Fitting an antibody to a Bet v I family protein from Dioscorea

A protein surface that mixes oily side chains with polar ones sets a binder two tasks at once. It has to cover the nonpolar groups closely, and it has to offer a partner to any polar group it cuts off from water. The site here, on a Bet v I/Major latex protein domain-containing protein from Dioscorea, was such a surface, made largely of helices and a neighboring loop.

The target sequence: MVVGGFSEELKSSVSPARLWKAAVSHVHIMLPKISPQFVASMEIVQGDGGVGTIKVITFTHAIKELSVLKIHVDEVDEEKFHYKYSVVEGGNPNYESSSYKYKFEPSEDGGCLCKVSGEYKTIGDYEPTEQEKVLGKEGFLNTFMAIDAYLQANPNECA

The starting binder, an antibody Fv: VH: QVQLVQSGAEVKKPGSSVKVSCKASGGSSGFIIYSWVRQAPGQGLEWMGGILLFLDTTNYAQKFQGRVTITADESTSTAYMELSSLRSEDTAVYYCARDSGVPSLGLSIWGQGTMVTVSS VL: DIQMTQSPSTLSASVGDRVTITCRASRDIKSFLAWYQQKPGKAPKLLIYLASDLASGVPSRFSGSGSGTEFTLTISSLQPDDFATYYCQQEYDVLQYTFGGGTKVEIK

Here is the predicted structure of the unmutated complex.
Amino acid sequence: MVVGGFSEELKSSVSPARLWKAAVSHVHIMLPKISPQFVASMEIVQGDGGVGTIKVITFTHAIKELSVLKIHVDEVDEEKFHYKYSVVEGGNPNYESSSYKYKFEPSEDGGCLCKVSGEYKTIGDYEPTEQEKVLGKEGFLNTFMAIDAYLQANPNECA
Amino acid sequence: QVQLVQSGAEVKKPGSSVKVSCKASGGSSGFIIYSWVRQAPGQGLEWMGGILLFLDTTNYAQKFQGRVTITADESTSTAYMELSSLRSEDTAVYYCARDSGVPSLGLSIWGQGTMVTVSS
Amino acid sequence: DIQMTQSPSTLSASVGDRVTITCRASRDIKSFLAWYQQKPGKAPKLLIYLASDLASGVPSRFSGSGSGTEFTLTISSLQPDDFATYYCQQEYDVLQYTFGGGTKVEIK
Repeated sequence: MVVGGFSEELKSSVSPARLWKAAVSHVHIMLPKISPQFVASMEIVQGDGGVGTIKVITFTHAIKELSVLKIHVDEVDEEKFHYKYSVVEGGNPNYESSSYKYKFEPSEDGGCLCKVSGEYKTIGDYEPTEQEKVLGKEGFLNTFMAIDAYLQANPNECA
Repeated sequence: QVQLVQSGAEVKKPGSSVKVSCKASGGSSGFIIYSWVRQAPGQGLEWMGGILLFLDTTNYAQKFQGRVTITADESTSTAYMELSSLRSEDTAVYYCARDSGVPSLGLSIWGQGTMVTVSS
Repeated sequence: DIQMTQSPSTLSASVGDRVTITCRASRDIKSFLAWYQQKPGKAPKLLIYLASDLASGVPSRFSGSGSGTEFTLTISSLQPDDFATYYCQQEYDVLQYTFGGGTKVEIK
């Protein structure tokens, strides 16, 4: 079993509460709105947003090798803005598990210090290629940065 | 703000190739699509092709299929467009342009343009 | 690919006039339409995205409307800085963008 992942800290001018609403509590509304060319729909298929919630992302034809991503909410703390989810369908088939975390902290200028991370565990002693590691990390980070850029361009959204 | 700086003007003979560079002055995050758009003298804007950086996915307008190659070098933050088998009707200003990382927010960032003159 | 038809191709107007430019898509592009302004010798400048949303720094006299296949750009009171060529562009097919033929707004 090989364990790996990433950690990044990102600074945003968007407040923690706005980022939380767009990336967590209302992500199923926001993500298809923000990235409609890539995300056809996102639905909560089980739960109410708390721990145990299942969310399903359906991609457009622009994402040629993946049609569906299904996630399970592992941790959610609305007071501290901590969120963790695991991929349960559509992830790398050579991984036993993969998960992602957000932690949003206020910054001095009214924005957010965004602590984001991901973790994977492989099936057996499979060694992920550099491309597999980059794809997982960049897919997550690019999605987060798209949400952030949208909120900056649309200051009344998720207010 | 990210700036795009393109390589300088070129004068080319028919049948040759040109490769235009486009260097970004800032980091790139999100779903960045670089587009190459040309404009012949007195004419409108013509999309030639683009590259989605994250997936390294390219596509070209049918008119240019087989003659254009678009690439990117993430280590230098530079996109390239190469047009082969040049003809006089390829005389144009060639622009690179990109979005903010969210394509639905439009092509907000444009290079200054590169004049390519094809003459015999 | 998606064809974009702009009208008129040329429009003469005076300072203070209300100017309307139309753009028609060959298929439903929902609200995925952008408008650009271009002055001679310069790169295009983004004005409007998602059919109706103003880009940063664009004066409020510019507005966009429409969805589906029919879109308009309106300048409520034309200013000297607004004499330029305007292009629509569909954003629906992100790796197959297309532009309209352009509308040149000239001083009367």

All structures and binding outcomes described here came from a model, and none was measured. Residues are numbered sequentially along each chain, not by an antibody scheme. H: marks the heavy chain, L: the light chain, and unprefixed residues belong to the target. In each round a script mutated the best design so far, the incumbent, and the variant was compared with it.

Round 1 combined H:F31L, H:L52I, H:V102I and L:F32Y. H:F31 had rested against F38, N142, T143 and A146, H:L52 against F38, H:V102 against I34 and A146, and L:F32 against P36 and Q37. The result was a predicted loss, and the starting design stayed. The model could not place the variant reliably, so no culprit emerged, though even conservative swaps can upset a close fit.

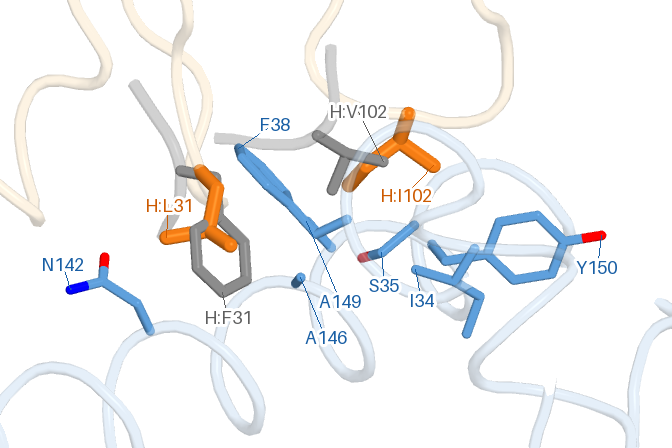
H:F31L and H:V102I near I34, F38, N142 and A146, with old side chains in gray, new ones in orange and target residues in blue. Dashes in these pictures mark polar contacts in a single prediction; only those that persist from model to model count as bonds in the text.

Round 2 made H:F54W, H:P103K, H:S104D and L:V94Y. H:F54 had touched L135, E138 and G139, H:P103 had touched F38, H:S104 had hydrogen-bonded to the I34 backbone, and L:V94 had met Q37 and F38. The set was strongly disfavored by the calculation and dropped. Its binding geometry was uncertain; added bulk and charge were both plausible causes.

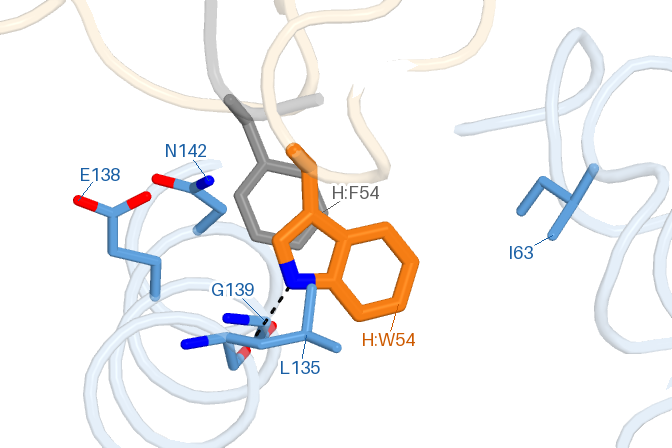
H:F54W beside L135, E138 and G139.

Round 3 paired H:S29R, in CDR-H1 against M145, with H:L53T, at a CDR-H2 position with no lasting hold on the target. Predicted binding was essentially unchanged, and the incumbent remained. The arginine kept M145 and formed a salt bridge with E138, while the threonine engaged nothing. An exposed salt bridge may earn little, since water already satisfies both charges.

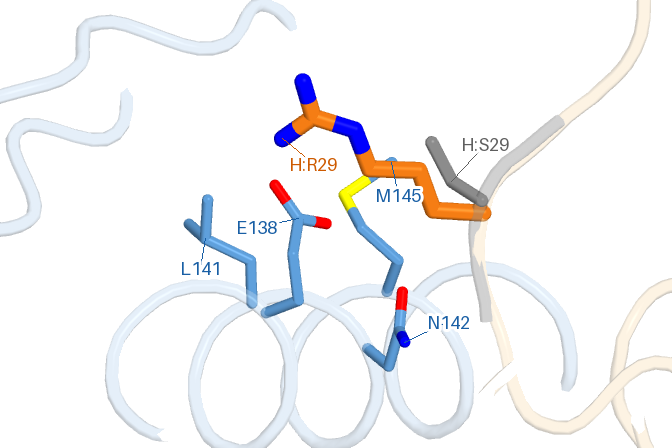
H:S29R with E138, N142 and M145.

Round 4 tried H:S29R again, now with L:F32L, which replaced the CDR-L1 ring lying against P36 and Q37. This variant was a far better predicted binder and became the incumbent. H:R29 bridged to E8 as well as E138 and still touched M145, while L:L32 kept only P36. The smaller leucine may have let the Fv settle where the arginine could reach E8, but neither mutation was tested alone.

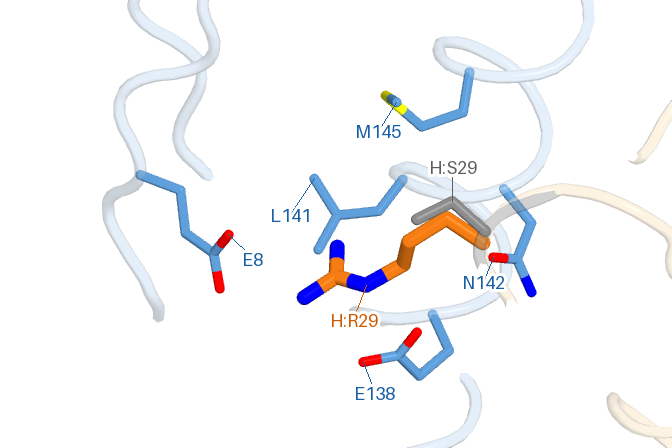
H:S29R with E8, E138 and M145.

Round 5 brought H:R29K, H:L52P, L:L32Y and L:Y49D. These altered the new salt bridges, the H:L52 contact with F38, the L:L32 contact with P36, and a framework tyrosine hydrogen-bonded to N154 and the A153 backbone. A large predicted loss followed, and the variant was discarded. With no dependable model of the complex, the damage could not be assigned.

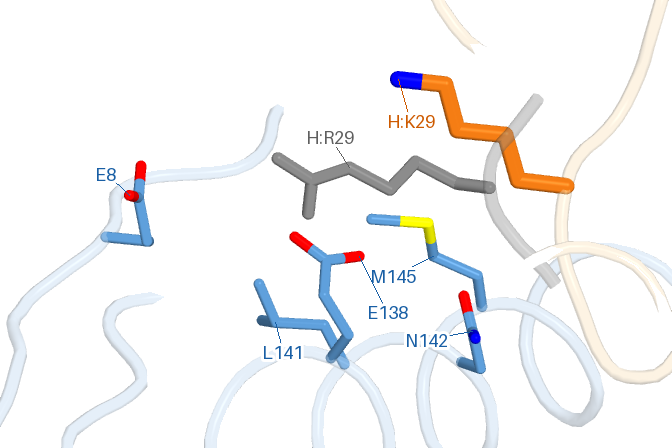
H:R29K near E8, E138 and M145.

Round 6 made only H:S28T, at a CDR-H1 position that stood clear of the target. The calculation was about indifferent, and the mutation was not kept. Threonine stood clear too, which probably explained why its extra methyl group mattered so little.

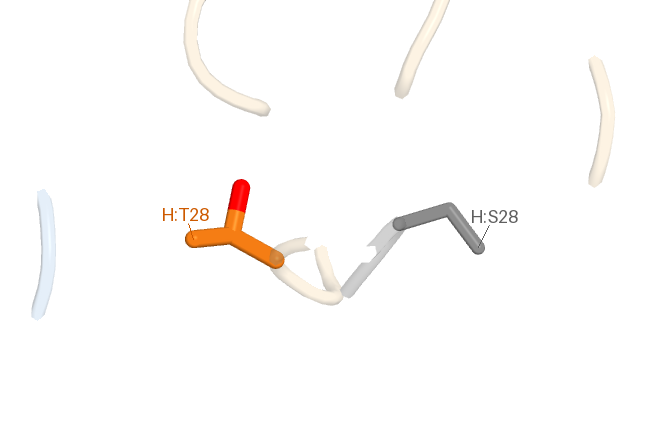
H:S28T, with the old binder laid onto the new pose and no target residue near enough to draw.

Round 7 tested H:P103L, replacing the CDR-H3 proline that sat against F38. It was computed to be unfavorable and was set aside. The pose shifted, and the leucine lay against A146, A149 and Y150 instead. H:L105 picked up Q37, but the H:S104 bond to I34, the E8 salt bridge and the H:F31 contact with A146 disappeared. Proline restricts the backbone, and it may have held the loop in shape for its neighbors.

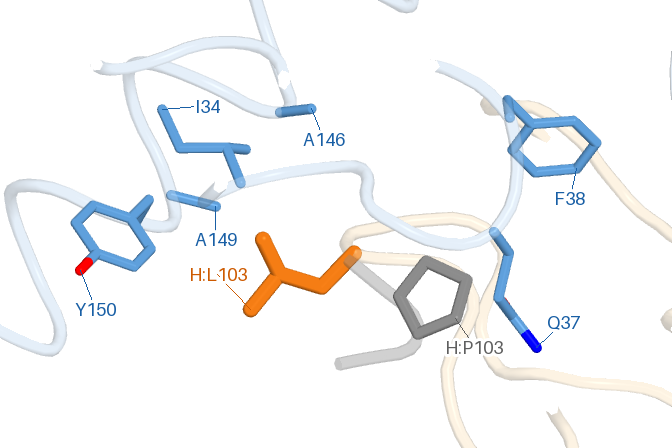
H:P103L among F38, A146, A149 and Y150.

Round 8 combined H:F31G, H:I33M, H:F54S and H:L55R. The phenylalanines had covered F38 and the helical stretch from L135 to A146, whereas H:I33 only grazed F38 and H:L55 grazed I63, E65 and L135. The variant was a much poorer predicted binder and went no further. H:G31 and H:M33 held nothing, H:S54 only brushed the helix, and the H:G30 backbone bond to N142 was lost. H:R55 gained a salt bridge with E65 and leaned on I63 and L135, which apparently could not make up for the lost aromatic surface.

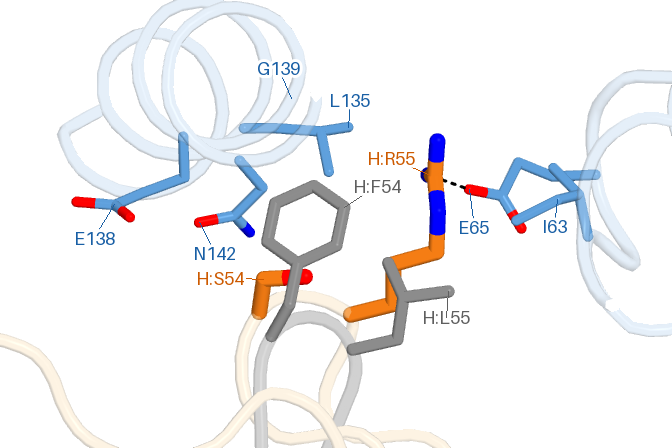
H:F54S and H:L55R near I63, E65, L135 and E138.

Round 9 isolated L:Y49Q, at the tyrosine bonded to A153 and N154. The calculation disfavored it, so tyrosine stayed. Glutamine made no persistent contact, and the pose moved: H:T57 and H:T58 found K64 and H:V102 found S35, while H:R29 left E8 and H:F31 left T143 and A146. Glutamine can hydrogen-bond, but it probably lacked the reach and rigidity to anchor this edge.

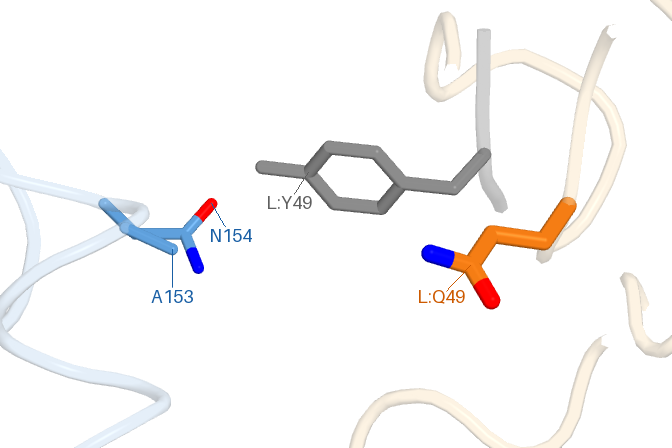
L:Y49Q beside A153 and N154.

Round 10 made H:G30I, at the glycine whose backbone hydrogen-bonded to N142. The predicted loss was large, and the incumbent held. Isoleucine preserved that bond and added contact with N142 and M145, but H:R29 lost E8 and M145, and H:F31 lost T143. A branched side chain seemed to crowd its neighbors out of position.

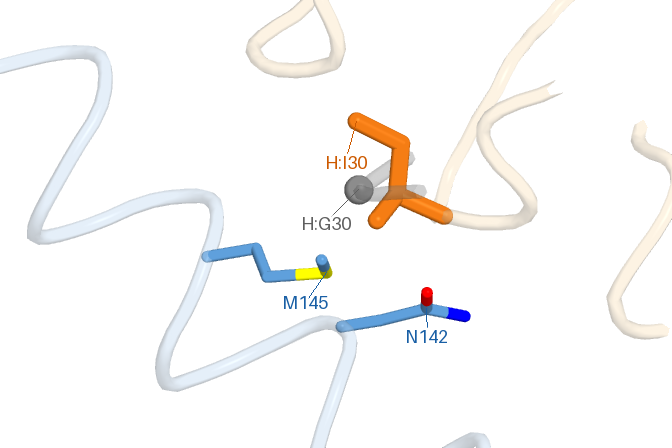
H:G30I against N142 and M145.

Round 11 joined H:S28T, H:F31Q, H:D99N and L:S52D. Of the old residues, only H:F31 had engaged the target, at F38, N142, T143 and A146. The combination was a predicted gain, and all four mutations entered the incumbent. H:Q31 hydrogen-bonded to S35 and T143 and lay against T143 and A146; the other three remained out of contact. H:I33 closed on F38, H:F54 moved from L135 and E138 to F38 and N142, and the E8 bridge lapsed. An amide may have suited these hydroxyl groups while neighbors took over covering F38, but the gain belonged to the set.

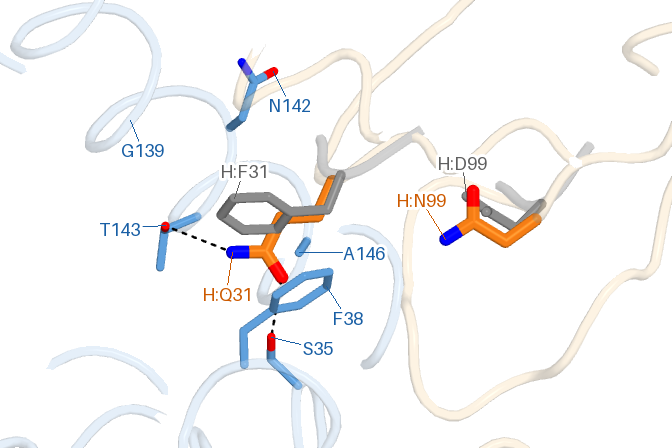
H:F31Q and H:D99N, with S35, F38, T143 and A146.

Round 12 made H:Q31R, H:F54L, H:S104I and L:L32E. H:Q31 had been bonded to S35 and T143, H:F54 had covered F38 and N142, and L:L32 had touched P36. H:S104 had nestled against I34 and P36, bonding to the backbone of K33 and I34. The set was computed to be strongly unfavorable and was rejected. No trustworthy pose emerged, though losing the serine hydroxyl and placing charges in snug positions could each have hurt.

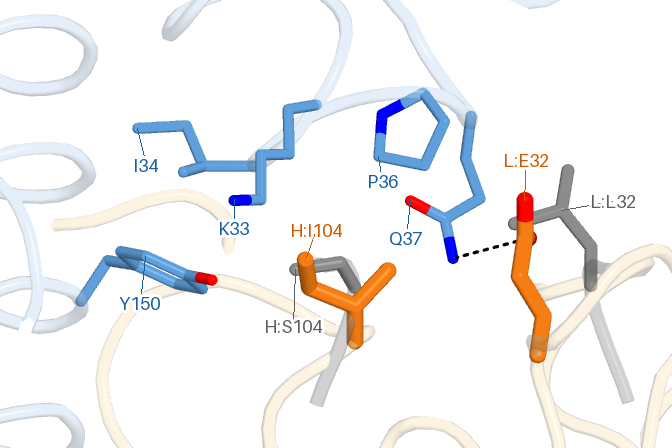
H:S104I and L:L32E near K33, I34, P36 and Q37.

Round 13 tested H:P103R. The proline by then touched S35 and F38, with a backbone hydrogen bond to Q37. The mutation gave a large predicted loss and was not retained. Arginine touched only Y150, and H:Q31 lost its bonds to S35 and T143, although it gained F38, the E8 bridge returned and H:D56 bonded to Q131. Like leucine earlier, the replacement abandoned F38, suggesting that proline's compact ring fitted this spot particularly well.

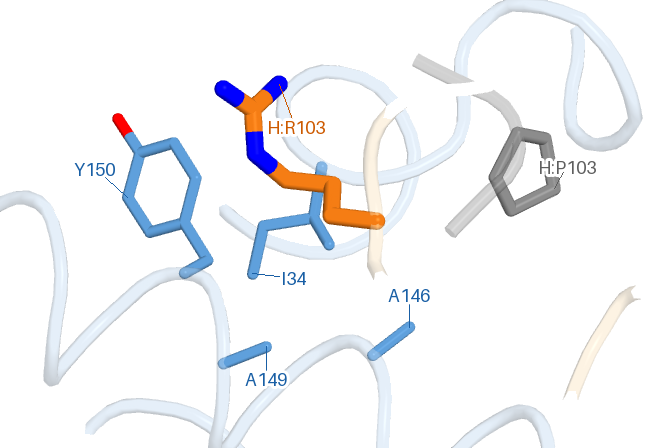
H:P103R near I34, A146, A149 and Y150, with the old binder laid onto the new pose.

Round 14 made H:S104R alone, at the serine tucked against I34 and P36 and bonded to the target backbone. It was heavily disfavored by the calculation, and serine stayed. The complex could not be modelled with confidence, as with the earlier variants carrying aspartate or isoleucine here. The position likely needed a small hydrogen-bond donor.

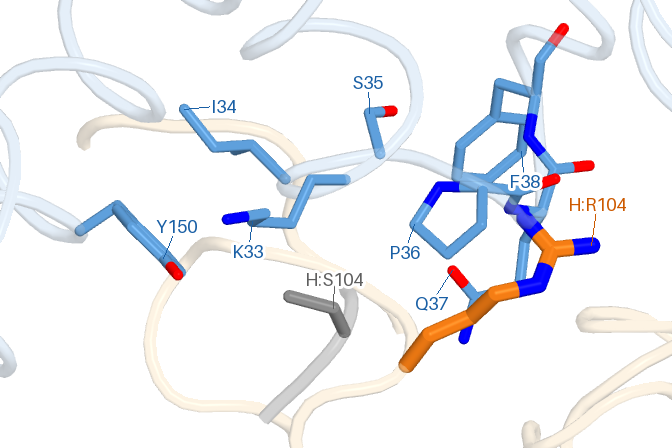
H:S104R near K33, I34 and P36, with the variant laid onto the earlier design's pose.

Round 15 tried H:I33M by itself, changing a CDR-H1 residue that rested on F38. The variant was a better predicted binder and became the incumbent. Methionine had no sustained target contact, but H:Q31 reached F38, H:V102 reached I34 and H:R29 regained E8, while H:Q31 let go of T143 and H:V102 of A149. The contacts did not clearly explain the gain; an unbranched side chain may have let the loops settle differently.

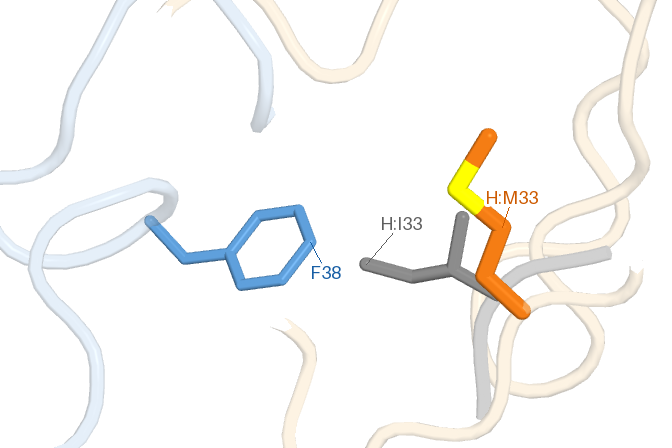
H:I33M beside F38.

Round 16 combined H:F54L, H:S100I, H:G101Y and L:Y49F. H:F54 had covered F38 and N142, H:S100 had skimmed A149, H:G101 had skimmed A146 and A149, and L:Y49 had bonded to A153 and N154. The outcome was a predicted loss, leaving the incumbent in place. H:Y101 spread over M145, A146 and A149, H:L54 moved to L135 and E138, H:I100 engaged nothing, and L:F49 touched A153 without hydrogen bonds. H:I32 and H:L105 gained contacts, but the H:G30 bond to N142 went, as did the hold of H:Q31 on S35 and F38. New nonpolar contact apparently did not repay the lost polar anchors.

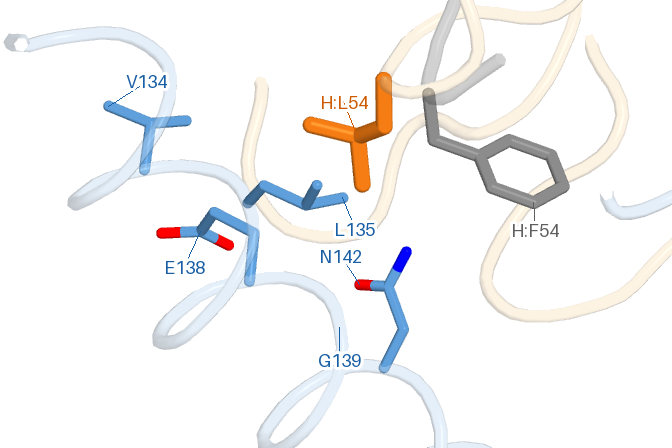
H:F54L near L135, E138 and N142, with the old binder laid onto the new pose.

The best design overall was the one from round 15, a far better predicted binder than the start, with a confidently modelled interface. It carried H:S28T, H:S29R, H:F31Q, H:I33M, H:D99N, L:F32L and L:S52D.

Its sequence: VH: QVQLVQSGAEVKKPGSSVKVSCKASGGTRGQIMYSWVRQAPGQGLEWMGGILLFLDTTNYAQKFQGRVTITADESTSTAYMELSSLRSEDTAVYYCARNSGVPSLGLSIWGQGTMVTVSS VL: DIQMTQSPSTLSASVGDRVTITCRASRDIKSLLAWYQQKPGKAPKLLIYLADDLASGVPSRFSGSGSGTEFTLTISSLQPDDFATYYCQQEYDVLQYTFGGGTKVEIK

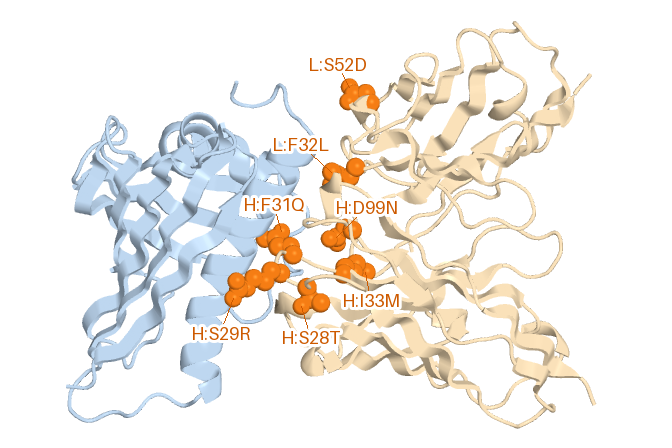
The final complex, with the target in pale blue, the binder in pale orange and side chains that differ from the start as orange spheres.

The predictions favored a binder that surrounded F38 with largely nonpolar surface, supplied by H:L52, H:F54, H:L55, H:P103 and L:V94. Further hydrophobic side chains lined the site: H:V102 at I34 and A146, H:L105 at A149, Y150 and A153, and L:L32 at P36. Around these lay the hydrogen bonds, from H:S104 to the I34 backbone, H:Q31 to S35, the H:G30 backbone to N142, the L:E91 backbone to Q37, and L:Y49 to A153 and N154. Arginine at H:29 offered a long chain for M145 and a charge for E8, though it sat near the like charge of K137 and its salt bridge did not consistently track the outcome.

Single mutations gave the firmest guidance, and there the calculation favored glycine at H:30, methionine at H:33, proline at H:103, a small serine at H:104 and tyrosine at L:49. It disfavored added bulk or charge in the tight positions at H:30, H:103 and H:104, and more generally new contacts that came at the cost of the hydrogen bonds and close fit around them.